User: The target is fluoroacetate dehalogenase from Pseudomonadota: MTAVLGSPSFGFRSPDAVLGMMLLDIAPTLAMYRQTNEAFARAYWHWFTLIRPTPFPETLIESDPELYLRSVMGARSAGMKPFTPEVLAEYQRCLSLPGTAYGICEDYRASAGIDLEHDEEDIRQGNHLTCPLMALWGKNGAIEQCFEPLNEWKKVAAQVEGKAMPSGHYIAEEVPELLIAEALSFFSSINDL
The starting design is a 63-residue minibinder: MPKIIIKHSPNFSKEVFEKMGEKLKEKLKDRFDVDGVVVRSKDIPPEGIIIALVKDGAEDIFN

Backbone model:
Amino acid sequence: MTAVLGSPSFGFRSPDAVLGMMLLDIAPTLAMYRQTNEAFARAYWHWFTLIRPTPFPETLIESDPELYLRSVMGARSAGMKPFTPEVLAEYQRCLSLPGTAYGICEDYRASAGIDLEHDEEDIRQGNHLTCPLMALWGKNGAIEQCFEPLNEWKKVAAQVEGKAMPSGHYIAEEVPELLIAEALSFFSSINDL
Amino acid sequence: MPKIIIKHSPNFSKEVFEKMGEKLKEKLKDRFDVDGVVVRSKDIPPEGIIIALVKDGAEDIFN
């Protein structure tokens, strides 16, 4: 598994395979780590906890998965409001499966380690994502508060557009119809080559 | 004509992304053979979501 938080390197590996993409409430991971401030660290504490050596963060998750879920979700701008009991139950079930906590922590460890090395190398080489990219983020969330997401994506992508949405972190849950409208507009605009 | 497959990730917000995929399929049918929207999220609960239009057979680029 190599899908990573905000790392553009996945697109460089297969540049012709991706015709366009939307990124929801994320800036490039390198920028987020390098520009970490107090507000980001408070809201995104899990980015720094989950990268600790095994088994410490896995034990935190596995000891009380519901508490972990609520602690992460509650650190975002909308609290628990975006989620139905059915959705929360499914997250809790998935999080409780053997190996899931380890897999989550390994993904964050890669995001803070090897993915940053790859992204720095791509920057040194002048590599850019070539497909159209749309970055959407929540107006009330940490990305808006702490970063300039369009400016950061433009450093690693040739064709960037995007805007803040009237939501917190969980755009799909908070403003689903607005998100669908943006996706229809964006993907319809992609040129056929 | 290249065949484009967009597939919904099954891990979160299924209703929203299935609806998005159905609407994209309808809207893009004359340009692409759309099956859905590829959605990638790294985390539980979701952290940073990628929605992508990819070429047929390239869905695994995000795995």
How does it sit?

Advisor: Its helix lies against target I180, L184 and F187, a strand pairs with the target strand spanning L19 to L24, and a loop reaches target H46, W47 and R76. All structures and binding effects here come from computation, not measurement.

User: First round: binder helix residue L24 rests against target L184 and F187. What does L24P do to binding?

Advisor: It is predicted to weaken binding greatly. Proline loses both contacts and, lacking a backbone NH, probably distorts the helix.

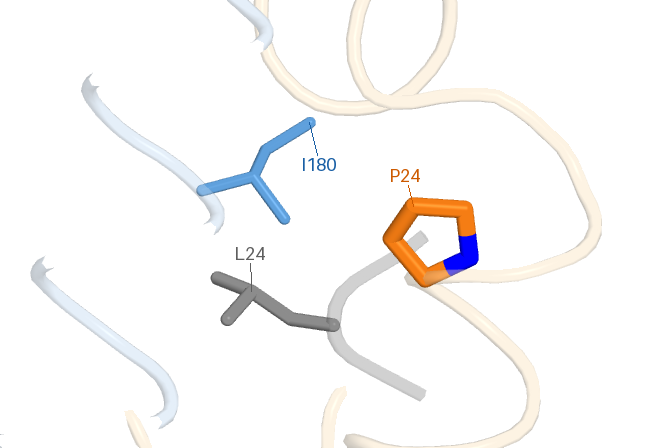
L24P near target I180, with the old binder overlaid on the new pose: old side chain gray, new orange, target residues blue. Here and below, any dashes link polar atoms that lie close in one sampled model; the text counts only contacts that most of the models share.

User: Binder N11 grazes target Y91, M20 meets target L179, I180 and A183, and E47 contacts target L5, H46, W47 and R76. Would N11E/M20I/E47D be a stronger or weaker candidate?

Advisor: Stronger, the predictions suggest, so it becomes the running best. The pose shifts, E11 touches only lightly, and I20 meets target A172 and I180. D47 keeps the R76 salt bridge and H46 hydrogen bond, adding bonds to target W47 and Y108. The shorter acid may fit better, though no mutation is isolated.

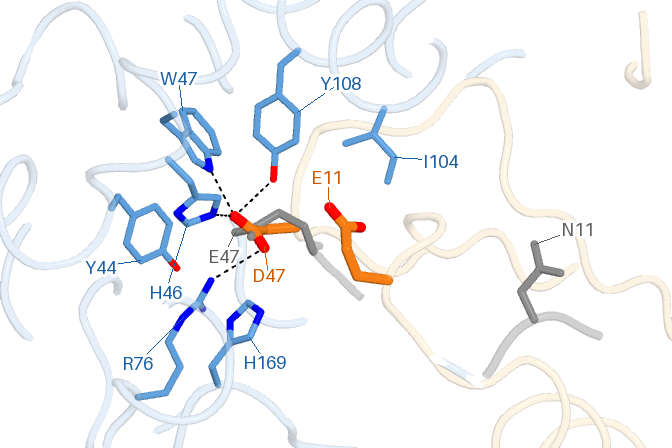
E47D and N11E with target H46, W47, R76 and Y108.

User: Binder E11 brushes target M73, Y91 and Y108, D47 holds that polar network, and I49 pairs with target L24. Predict the consequence of E11F/D47E/I49L for engagement.

Advisor: Probably weaker engagement. F11 meets target E90 and Y91, while E47 and L49 keep the main bonds. The pose shifts and binder K7 loses its contacts, but the responsible mutation is unclear.

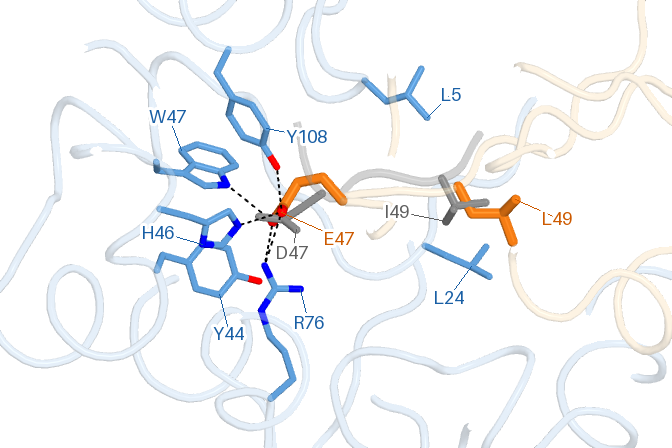
D47E and I49L with target L24, H46, W47 and R76.

User: Binder strand residue I49 also leans its side chain on target L24. Is I49V alone an upgrade or a downgrade?

Advisor: A predicted upgrade, and the new running best. Valine keeps the same contacts, while binder S13 gains hydrogen bonds to target E173. A smaller, strand-friendly side chain may let the binder settle better.

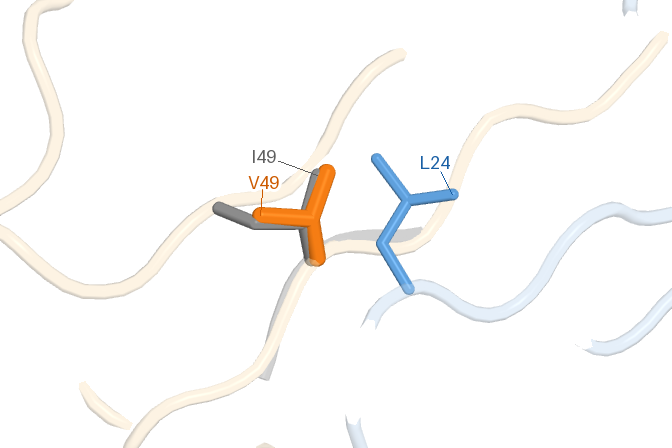
I49V beside target L24.

User: Binder K7 has no lasting contact, and loop residue P45 touches target I26. I need a binder at least as good as the running best. Does K7R/P45I clear that bar?

Advisor: No, it is predicted to fall short. The contacts are unchanged and don't explain why; proline may help shape the loop.

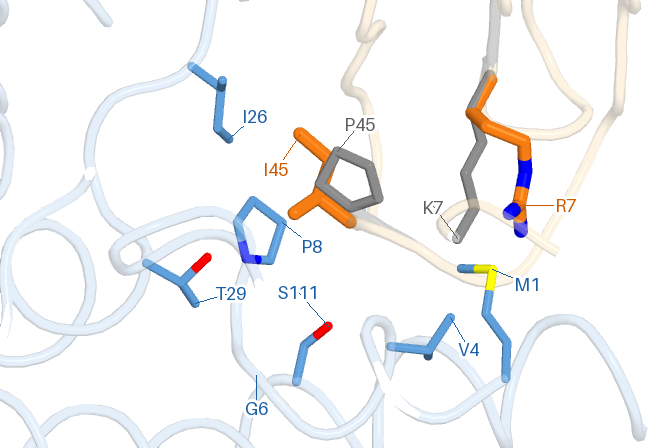
P45I and K7R with target V4, I26 and T29.

User: Binder P10 skims target Y91, and K42 holds nothing consistently. What does P10V/K42G do to binding?

Advisor: Nothing notable; predicted binding holds steady, and the running best stays. V10 reaches target I104 while binder S13 loses its bonds to target E173, perhaps an even trade.

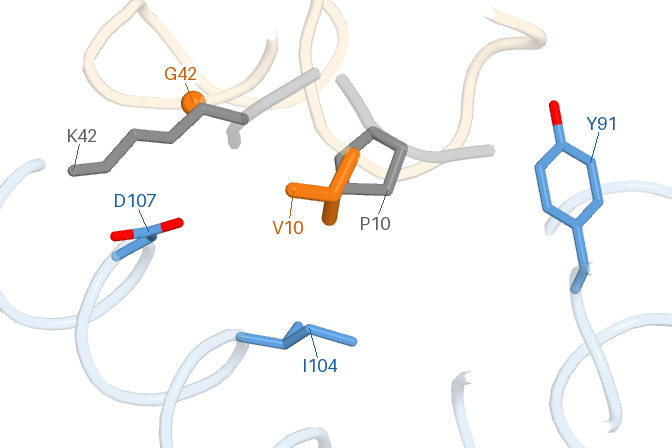
P10V and K42G with target Y91, I104 and D107.

User: Binder F32 sits against target I190 and L193, while strand residue L53 meets target L19, G20 and F187. Would F32N/L53F be stronger or weaker?

Advisor: Weaker, the modelling suggests. F53 keeps leucine's contacts, but N32 loses its own. Small, polar asparagine probably suits this hydrophobic patch poorly, though F53 may share the blame.

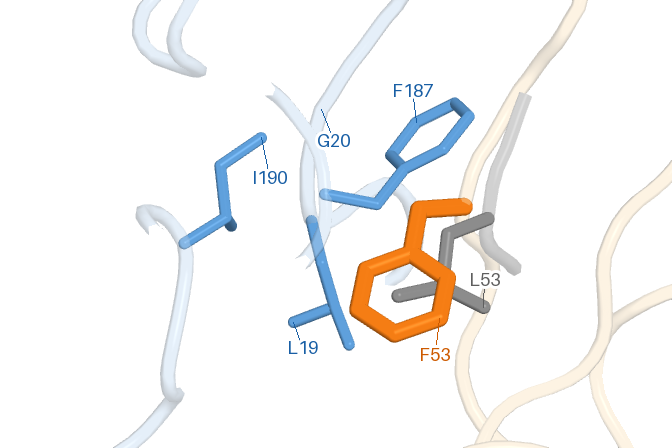
L53F with target L19, G20 and F187.

User: Binder loop residue S13 hydrogen-bonds to target E173. Predict the consequence of S13D.

Advisor: Probably no change in engagement, so the running best stays. D13 loses the side-chain bond but makes backbone bonds to target Y91 and E173 and touches V87, which may compensate.

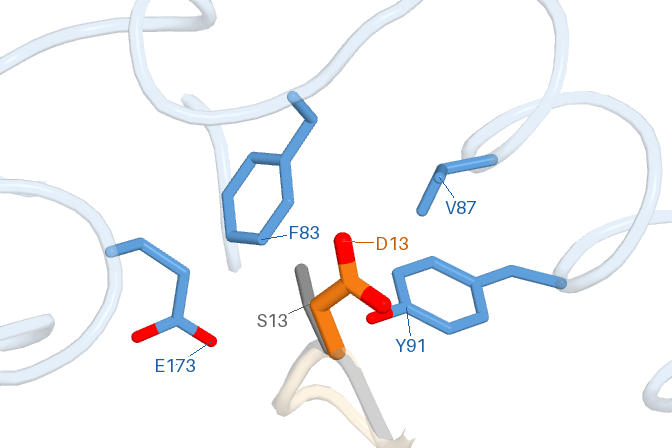
S13D with target V87, Y91 and E173.

User: Binder V49 lies against target L24, and K55 contacts target D16, A17 and L19 at the strand's other end. Is V49Y/K55F an upgrade or a downgrade?

Advisor: A large predicted downgrade. Both keep their strand pairing, but F55 loses target D16 and the pose shifts. Tyrosine may be too bulky here, although the effects can't be separated.

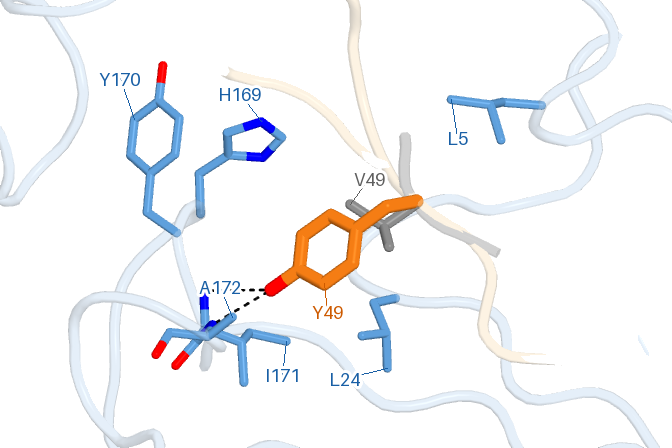
V49Y with target L24, H169 and Y170.

User: Binder P2 touches target L19, and F32 meets target I190 and L193. Does P2L/F32Y at least match the running best?

Advisor: Yes, it is predicted to surpass it and is carried forward. Both new residues contact target L19, and Y32 hydrogen-bonds to the backbone of target F187. Binder K23 and K55 gain salt bridges to target E177 and D16. Tyrosine plausibly offers both hydrophobic cover and a polar anchor, but L2 may contribute.

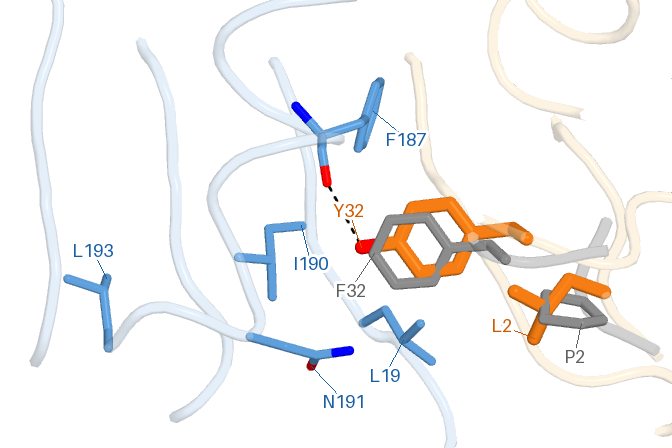
F32Y and P2L with target L19, F187 and I190.

User: Binder P10 now rests on target Y91, K42 forms a salt bridge with target D107, and V49 still meets target L24. What does P10V/K42E/V49I do?

Advisor: It weakens predicted binding. V10 moves to target I104, and E42 loses D107, plausibly through charge repulsion. I49 keeps valine's contacts but also reverses an earlier gain.

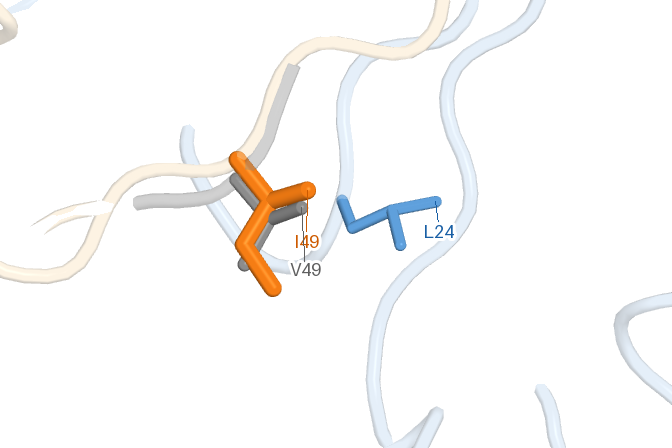
V49I beside target L24.

User: Binder R31, ending the helix, hydrogen-bonds to the backbone of target S188. Would R31Q be stronger or weaker?

Advisor: Neither; it is predicted to be equivalent, and R31 stays. Glutamine makes the same bond, so the charge seems dispensable.

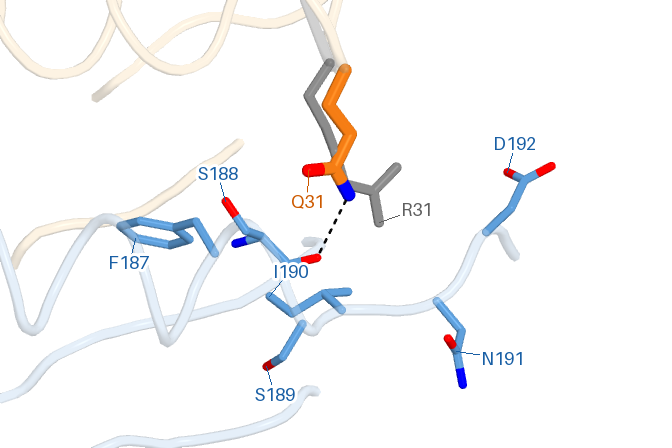
R31Q with target F187, S188 and S189.

User: Binder E11 contacts target M73 and Y91, and F12 nestles against target H169 and Y170. Predict the consequence of E11G/F12Y.

Advisor: Probably weaker engagement. Y12 adds hydrogen bonds to target Y91 and H169, but G11 keeps only glancing contacts. Glycine may loosen the loop more than tyrosine helps.

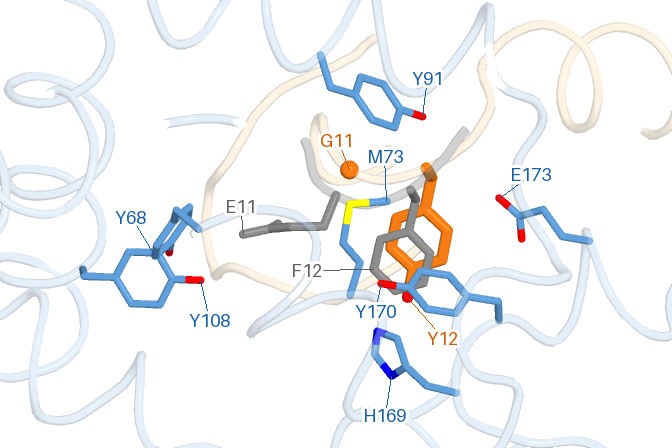
F12Y and E11G with target M73, Y91, H169 and Y170.

User: Binder L28 covers target L184 and F187, and F62 covers target L5, V18 and M21. Is L28K/F62E an upgrade or a downgrade?

Advisor: A severe predicted downgrade. Both positions lose their contacts and the pose shifts, probably because charged side chains are poor partners for these hydrophobic surfaces.

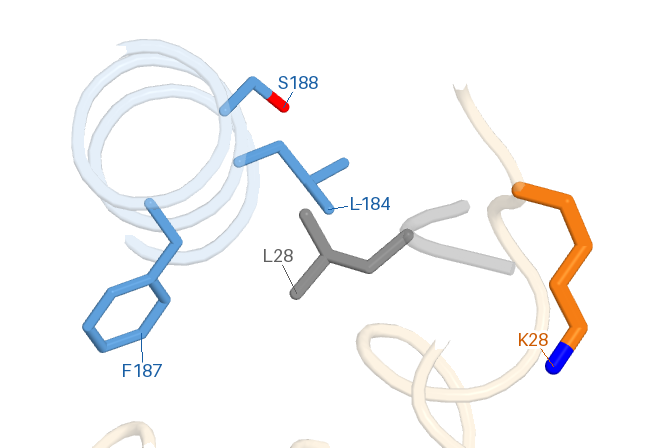
L28K with target L184, F187 and S188.

User: Binder E11 meets target M73 and Y91, while D47 bonds to target H46, W47 and R76. Does E11N/D47E at least match the running best?

Advisor: No, the prediction falls short. N11 loses target Y91. E47 keeps H46 and R76 and bonds to target Y108 and H169, but binder D43 loses its contacts with target D107 and Y108. The longer acid may displace the loop, though N11 could also matter.

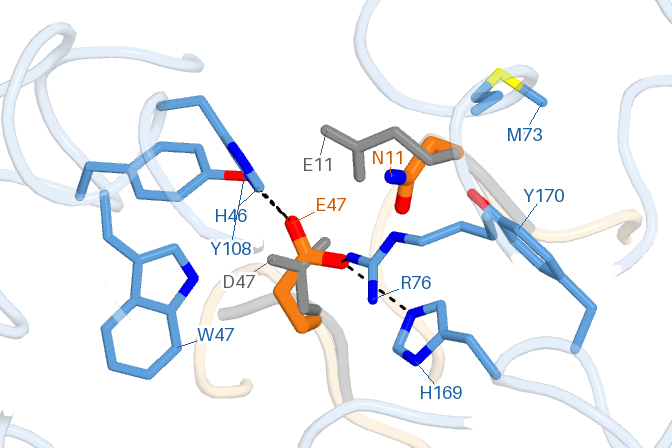
D47E and E11N with target H46, W47, M73 and R76.

User: Which design is best overall?

Advisor: The one carrying P2L/N11E/M20I/F32Y/E47D/I49V, predicted to bind far better than the start, with a confidently modelled interface: MLKIIIKHSPEFSKEVFEKIGEKLKEKLKDRYDVDGVVVRSKDIPPDGVIIALVKDGAEDIFN

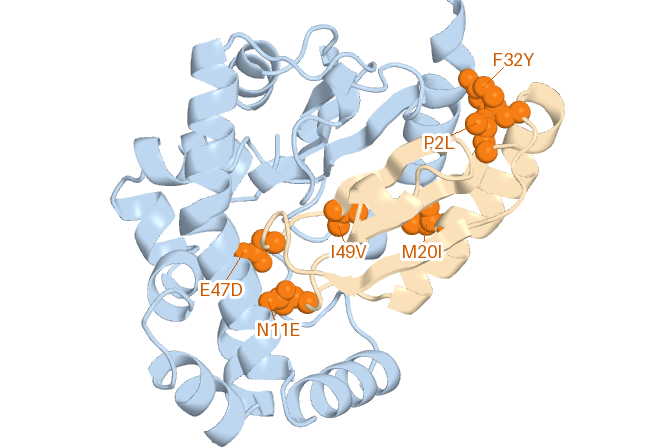
The final complex, target pale blue and binder pale orange, with side chains that differ from the start as orange spheres.

User: What does this target want from a binder?

Advisor: The predictions favor hydrophobic binder residues at 20, 24 and 28 along the target's I180 to F187 helix face, and at 62 against target L5, V18 and M21. They favor a paired strand from binder 49 to 55, with compact valine at 49.

With less certainty, since these changed alongside other positions, they favor tyrosine at binder 32, glutamate at 11, aspartate at 47 facing target H46, W47 and R76, and lysine at 55 near target D16. Binder 13 tolerates aspartate, and 31 glutamine.

They argue against proline at binder 24 and, from combined mutations, against charges at 28 and 62, bulk at 49, and an acid at 42 facing target D107.